# Substitutions in a nanobody against a multidrug ABC transporter ATPase

The target was a multidrug ABC transporter ATPase from Pseudomonadota, possibly a single domain of it.

Target sequence: MRRMVQFIALLALAIAPLAHADDAQPCDDGTIAAVARWAGIKGKLVSWDEQGGLIAAAACKAMPNAPGTMIAAIAFDTNHEGPGGDSGSKVQVIALVEAGKVVAADRSVIEEDALTAVGSYRIDTAPYQLSPNVRAFGVVFTSSARGASCPDANAENELTLWIRDGDRLRAVMGTNLDGWTRVEGTACSAGTGDARSESAHMTIAVEKTSSHGLADLSITAHITQTQRKNNEYSDTGKRTARTVLKYDGKSYGIDMFRNFWYPDSAR

Starting nanobody, numbered sequentially along the chain: EVQLVESGGGLVQPGRSLTLSCAASGFTISDYRMGWYRQAPGKQRELVAAIFGIFIYYADSVKGRFTISRDNAKNSIYLQMNSLRPEDTALYYCAARDLLTFRRYWGQGTQVTVSS

Folding the sequences together gives this model.
Amino acid sequence: MRRMVQFIALLALAIAPLAHADDAQPCDDGTIAAVARWAGIKGKLVSWDEQGGLIAAAACKAMPNAPGTMIAAIAFDTNHEGPGGDSGSKVQVIALVEAGKVVAADRSVIEEDALTAVGSYRIDTAPYQLSPNVRAFGVVFTSSARGASCPDANAENELTLWIRDGDRLRAVMGTNLDGWTRVEGTACSAGTGDARSESAHMTIAVEKTSSHGLADLSITAHITQTQRKNNEYSDTGKRTARTVLKYDGKSYGIDMFRNFWYPDSAR
Amino acid sequence: EVQLVESGGGLVQPGRSLTLSCAASGFTISDYRMGWYRQAPGKQRELVAAIFGIFIYYADSVKGRFTISRDNAKNSIYLQMNSLRPEDTALYYCAARDLLTFRRYWGQGTQVTVSS
């Protein structure tokens, strides 16, 4: 089962998940302990791959405009199931931590299956200034699930924007950051015919216009067109597509399989 | 109240077909990842098929034999099961997965038994 086109998977395989130079977002022990205490999680607060370890994934990053505030996204392996699998569950906590204490958080349960399993988190602190008094932060969830063995489309790297609401965090926008779809040809990589597909990477911008007191957001899909001829993949073109999300008083909408960018033939 | 109600299970001979139905109420199925799971005695529950937007998933063990479909007007999903085998014997569940919280809502299940 594959999630992306195979030639993209030729990215460098660092031995270490600790090829952490530019992208590492480690959590210190104090932050992990504060989050676990808040969530009522008891046990060994080390990586799942140590005997009895509870941490399935973790990312932490200081809030840029408030360096005493740490953003944390942590998944706890409370059932000792190890890495993501075809069944099981993990506890997710998204939190703001100040002076060793959770000041706002959200707790949920990730029920895992062949399509969804805890992989990793990335904290996105781009300036999501939704109003003078409301700044959101992003958490990108990447699933480790195998997915379909011969899919016609895929979406991954789920961004959620969070805002503080008292002692709680509230999700106000959700989107996949990456996707691809088959346009023509066979869905299977082992097919004998020619194929065309499109892949997209999405970027988010804060617009100058507002709705219900919060800034409009836009998503721009940066699309690469790819074809397979004689078992050889090549890029054949690029395009963009754009959609605008408006706050409705509750959210901008949450959709982790956005298709606004799909060509008409794939719809 | 969120509710998922499965129907269409039963006892059939190998090689025959069944259609499972799942009617949802209390939410709109197009806003959720909808799926069929199964659990055989002594086995873990496994995802059999899922549908969300235009994306469809099948487990390798059923691909080519089972077809998931969706009728948004009836707020229902279906599982067409062809060429049934004894190893398809299981309790089949309909589920809806919340895209934000990852929480799943479950039906009560419908039994499929494939036996000579």

All structures and binding effects described here were computed, and none was measured experimentally.

## CDR3 and the neighbouring loops

Design 1 made binder substitutions I54V, T101I and R104K. I54 had rested on target Y262, T101 had grazed target S108 and V109, and R104 had formed salt bridges with target E111 and D113. The predicted outcome was a gain in binding, making this design the incumbent, the base for further substitutions. K104 kept the D113 bridge and hydrogen-bonded to the E111 backbone, while V54 and I101 made only glancing contact. No single substitution could be credited.

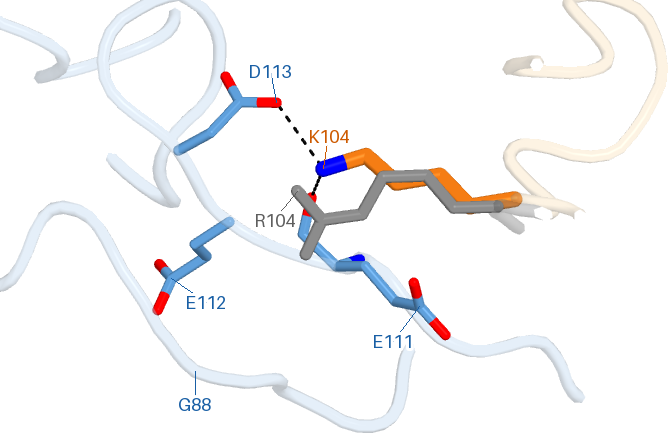
R104K beside target E111, E112 and D113, with the old side chain gray, the new one orange and target residues blue. Each close-up shows one of several predicted models, with close polar atoms joined by dashes; some don't hold up in repeat predictions, and the text doesn't count them.

Design 2 combined R33I, Y57L and I101Q. R33 had paired with target D113, Y57 had covered target A114, L115 and A148, and I101 had brushed target S108. The set was expected to lower affinity and was dropped. Q101 packed against S108, but I33 lost the salt bridge and L57 kept only A148. Either loss may have mattered.

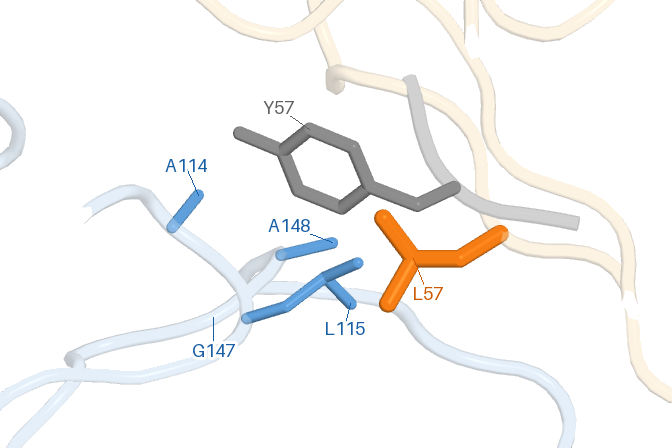
Y57L near target A114, L115, G147 and A148.

Design 3 made Y57V alone, replacing the ring that lay on target A114, L115 and A148. The variant was predicted to be far less able to bind. V57 reached only L115, suggesting that valine was too short to span this patch.

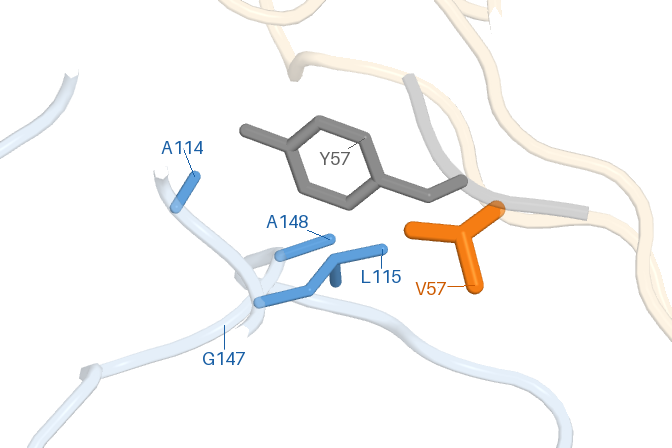
Y57V near target A114, L115, G147 and A148.

Design 4 introduced L100M where leucine had touched target I254. It appeared beneficial to modelled binding and was carried forward. M100 retained I254 and added target T160 and A171, probably because its longer, flexible chain could extend into this largely nonpolar site.

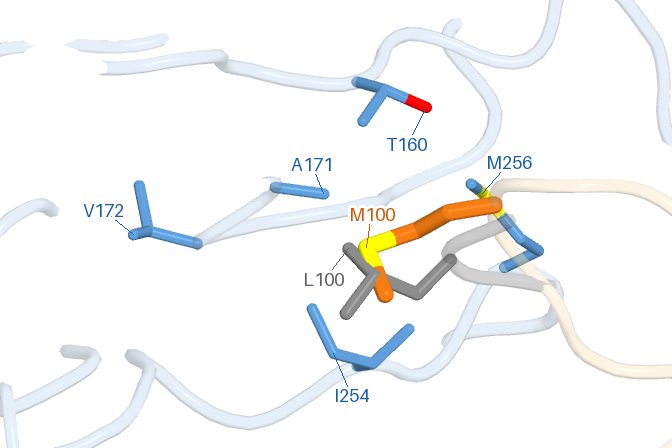
L100M among target T160, A171 and I254, with the old binder laid onto the new pose.

Design 5 combined F55T, Y57F and F102V. F55 had contacted target A153, N154, A155 and Y262; Y57, target L115 and A148; and F102, target Q92, I110 and F141. The computed outcome was a large loss of binding. F57 preserved the tyrosine's contacts, whereas T55 moved to target F257 and V102 to target S108 and V109. Removal of the rings at 55 and 102 was a plausible cause, though neither change was isolated.

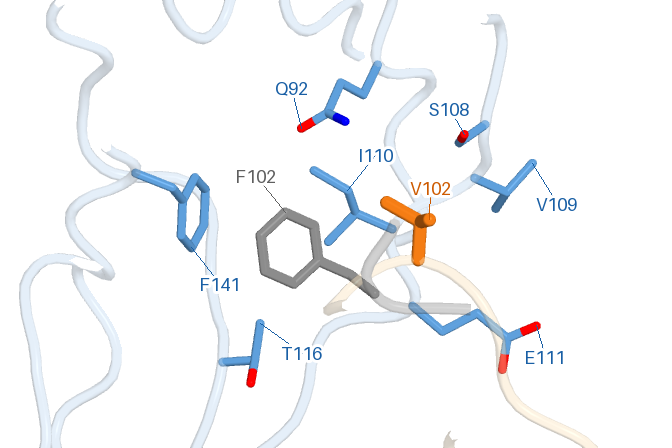
F102V near target Q92, S108, V109, I110 and F141.

## The tip of CDR3

Design 6 made I101F at a residue lying against target S108. It was expected to lower affinity. F101 only skimmed target Q92, V109 and I110, so the bulkier ring apparently found no snug site.

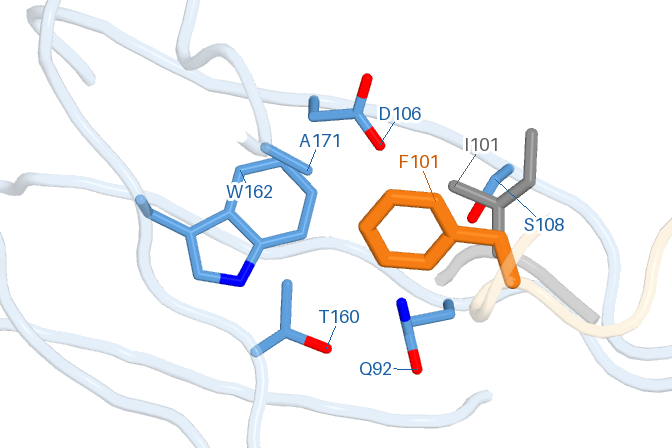
I101F near target Q92, S108 and W162.

Design 7 made M100Y, replacing the side chain that touched target T160, A171 and I254. The model left this variant less able to bind. Y100 retained only I254, suggesting that a rigid ring could not follow methionine's path.

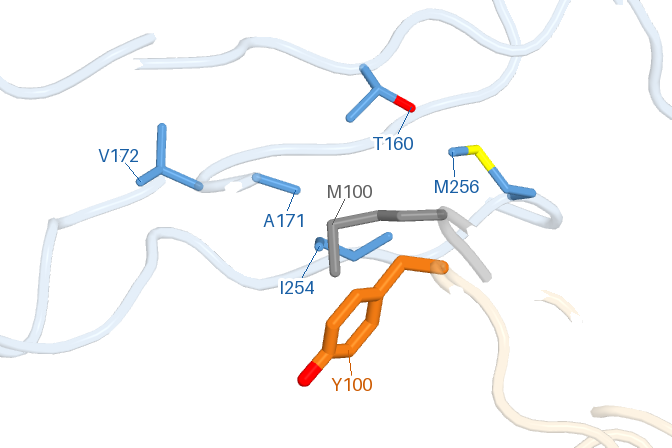
M100Y among target T160, A171 and I254.

Design 8 made L99G, removing a side chain that lay along target I254 through F257. This appeared beneficial to predicted binding and gave a new incumbent. G99 itself made little contact, but binder M100 gained a backbone hydrogen bond to target T160 and packing against target V172 and M173. Glycine's backbone freedom may have let its neighbour settle more closely.

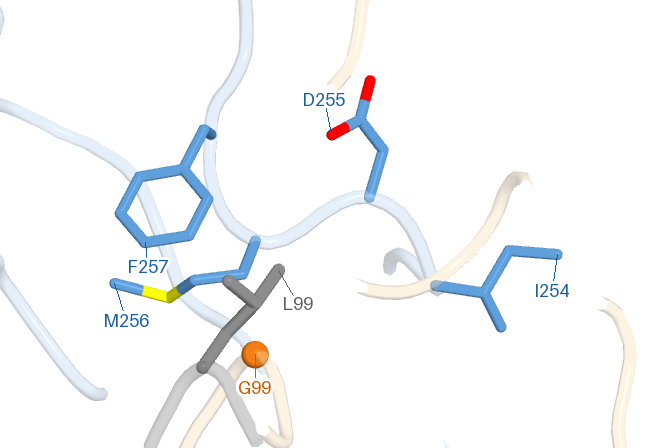
L99G beside target I254, D255, M256 and F257.

## Nonpolar contacts of CDR2 and CDR3

Design 9 tested Y57L alone, at the tyrosine covering target A114, L115 and A148. The predicted result was a large loss of binding. L57 still touched target L115, G147 and A148, but not A114, and binder L47 lost contact with target D113. As with valine, an aliphatic chain seemed a poor replacement for a broad ring.

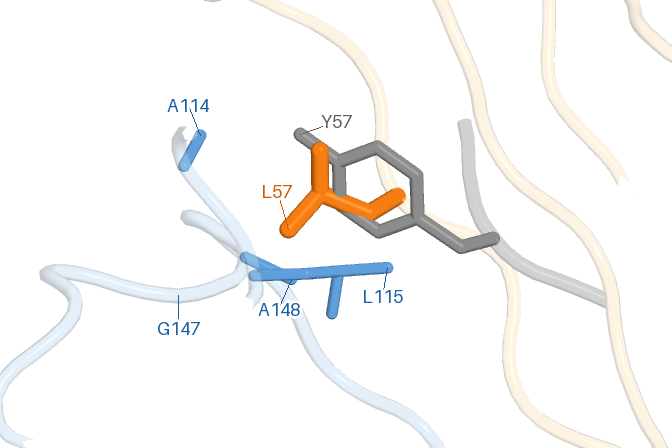
Y57L beside target A114, L115, G147 and A148.

Design 10 restored starting residues through V54I, G99L and M100L. V54 had touched target N259, Y262 and R267, G99 had grazed target G174 and M256, and M100 had engaged target T160 and A171 through M173. Expected affinity fell sharply. I54 kept only Y262, L99 made little contact, and L100 lost T160, V172 and M173, consistent with the single substitutions at 99 and 100.

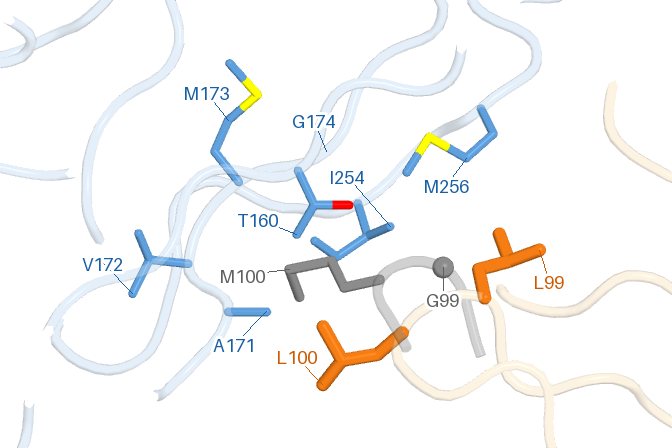
M100L and G99L near target T160, A171, M173 and I254.

## The base of CDR3 and the CDR2 turn

Design 11 made K104F, where lysine had bonded to the target's E111 backbone and D113 side chain. The variant was predicted to be less able to bind. F104 merely packed against E111, and the pose shifted. This acidic stretch probably favored a positive charge.

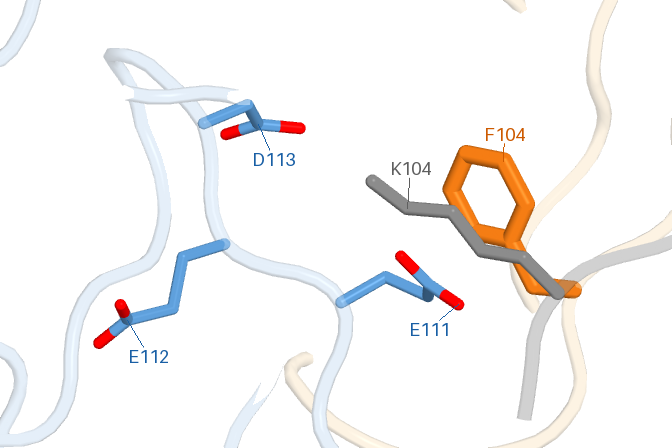
K104F beside target E111, E112 and D113.

Design 12 made R97K, where arginine had hydrogen-bonded to target T116 and paired with target E158. It appeared strongly detrimental to computed binding. K97 lost both interactions and only brushed target E111 in a shifted pose. Because charge was conserved, arginine's reach and branched hydrogen-bonding group were the likely requirements.

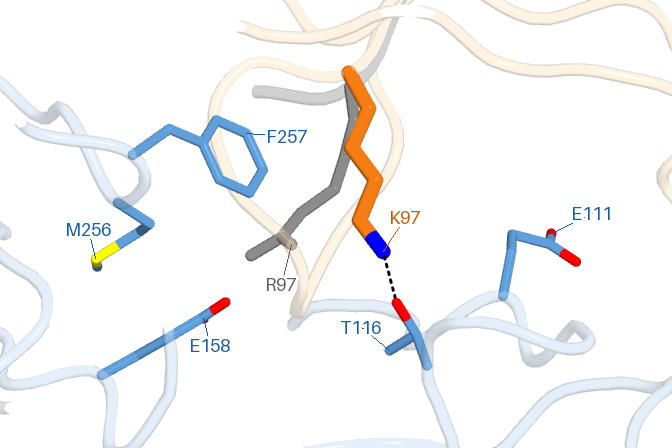
R97K near target E111, T116 and E158.

Design 13 combined F55Y, I56K and R97K. F55 had rested on target A153 and N154, I56 had no stable contact, and R97 had held target T116 and E158. The modelled outcome was a large loss of binding. The pose moved, Y55 hydrogen-bonded to target Y262, K56 remained unengaged, and K97 kept T116 but lost E158. Given design 12, R97K may have sufficed to cause the decline.

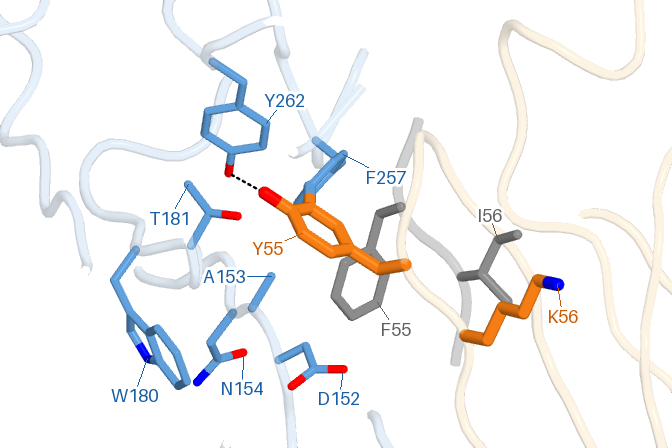
F55Y and I56K near target A153, N154, T181 and Y262.

## CDR1

Design 14 made D31F at a residue touching target I254. It was expected to leave affinity about the same, and the incumbent stayed. F31 packed against target D255 instead, apparently trading one peripheral contact for another.

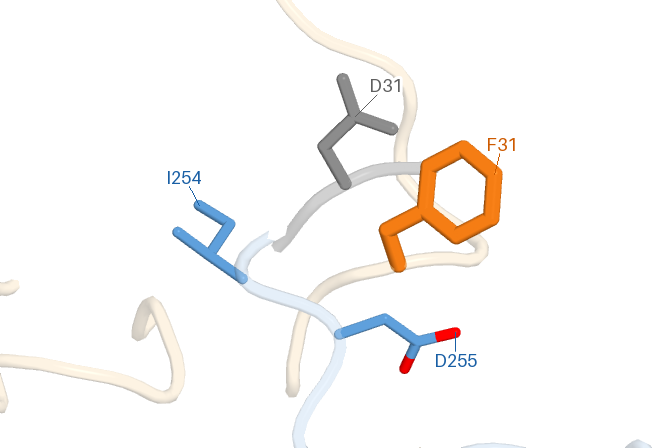
D31F beside target I254 and D255.

## Both flanks of CDR3

Design 15 combined G99E, F102L and K104Y. G99 had skimmed target G174 and M256, F102 had contacted target Q92, I110, T116, F141 and E158, and K104 had paired with target D113. The variant was predicted to be much less able to bind. E99 reached target I254, but L102 kept only I110 and F141, and Y104 lost the salt bridge. Reduced packing, altered charge and a stiffer loop could each have contributed.

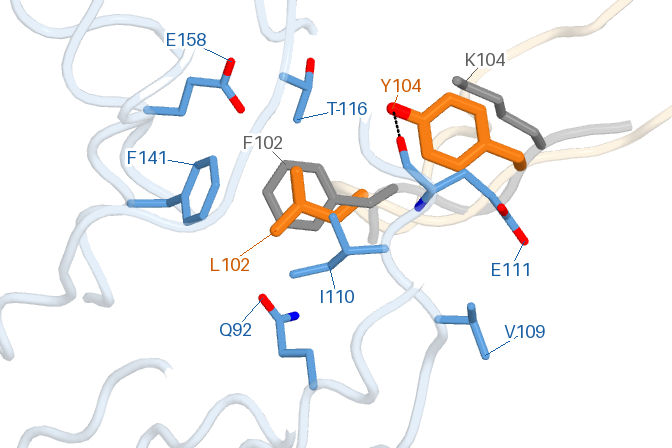
F102L and K104Y near target I110, E111 and F141.

Design 16 combined D98E, I101T and R103E. D98 had no stable contact, I101 had engaged target S108 and W162, and R103 had grazed target V109. The set appeared beneficial to modelled binding and became the incumbent. In a shifted pose, E98 touched target I254, T101 packed against target Q92, I110 and F141, and E103 had no steady partner. Binder R97 took over the salt bridge to target D113 from binder R33. The gain may have reflected this rearrangement and could not be assigned to one substitution.

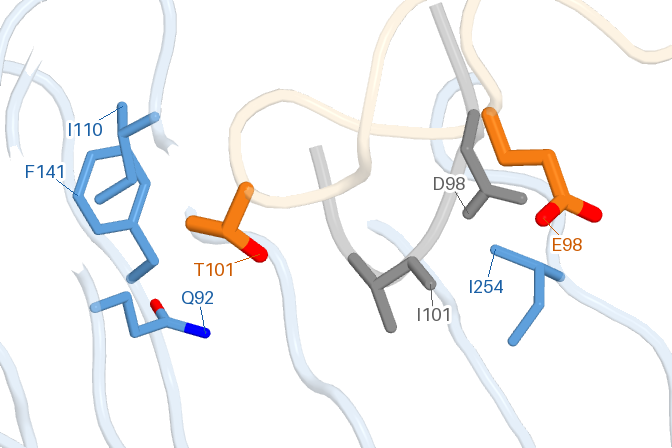
I101T and D98E near target Q92, I110, F141 and I254, with the old binder laid onto the new pose.

Design 17 combined A50L, R97Q and E98I. A50 had brushed target L115, R97 had bonded to target E111, D113 and T116, and E98 had touched target I254. The predicted outcome was a large loss of binding. L50 packed against L115, but Q97 and I98 made no lasting contact and the pose moved. Loss of the arginine was a likely contributor, as in design 12.

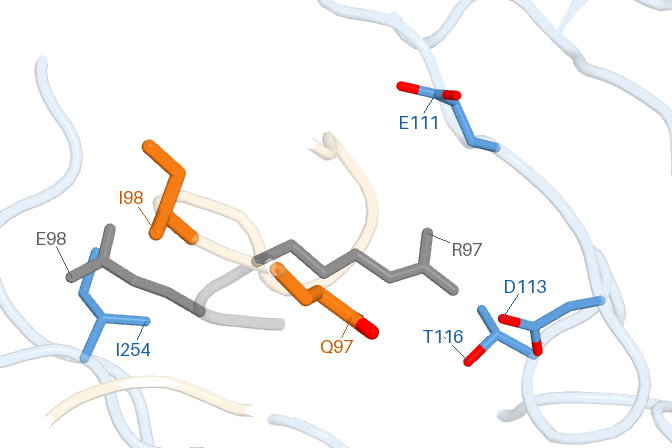
R97Q and E98I near target E111, D113, T116 and I254.

## The whole interface

Design 16 was the best overall, with a confidently modelled interface and far better predicted binding than the start. Its net substitutions were I54V, D98E, L99G, L100M, R103E and R104K, position 101 having returned to threonine.

Final sequence: EVQLVESGGGLVQPGRSLTLSCAASGFTISDYRMGWYRQAPGKQRELVAAIFGVFIYYADSVKGRFTISRDNAKNSIYLQMNSLRPEDTALYYCAAREGMTFEKYWGQGTQVTVSS

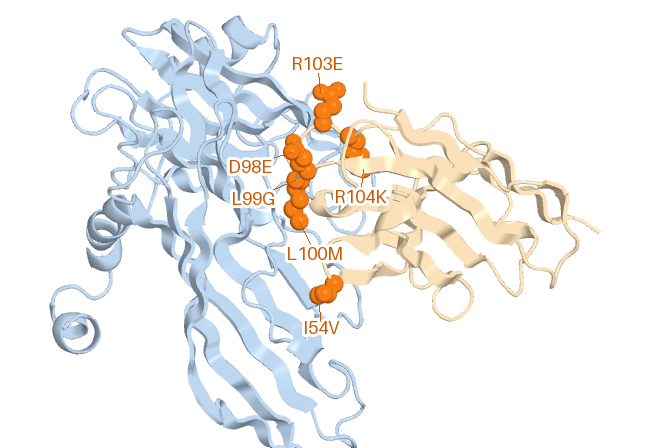
The final complex, with the target pale blue, the binder pale orange and side chains that differ from the start as orange spheres.

The predictions favored positive, hydrogen-bonding side chains facing target E111, D113 and T116, specifically arginine at binder position 97 and a basic residue such as lysine at 104. Binder R33 supplied a further salt bridge, finally to target E158. They also favored an aromatic ring at 57 across target A114, L115 and A148, and a flexible CDR3 tip with glycine at 99 and methionine at 100. In the final pose, M100 lay against target F141 and S143, while binder F102 covered target A171 and I254. Phenylalanine at 55 and 102 was supported only by combined substitutions.

The predictions disfavored valine or leucine at 57, tyrosine at 100, phenylalanine at 101, a ring in place of the charge at 104, and replacement of R97, even by lysine.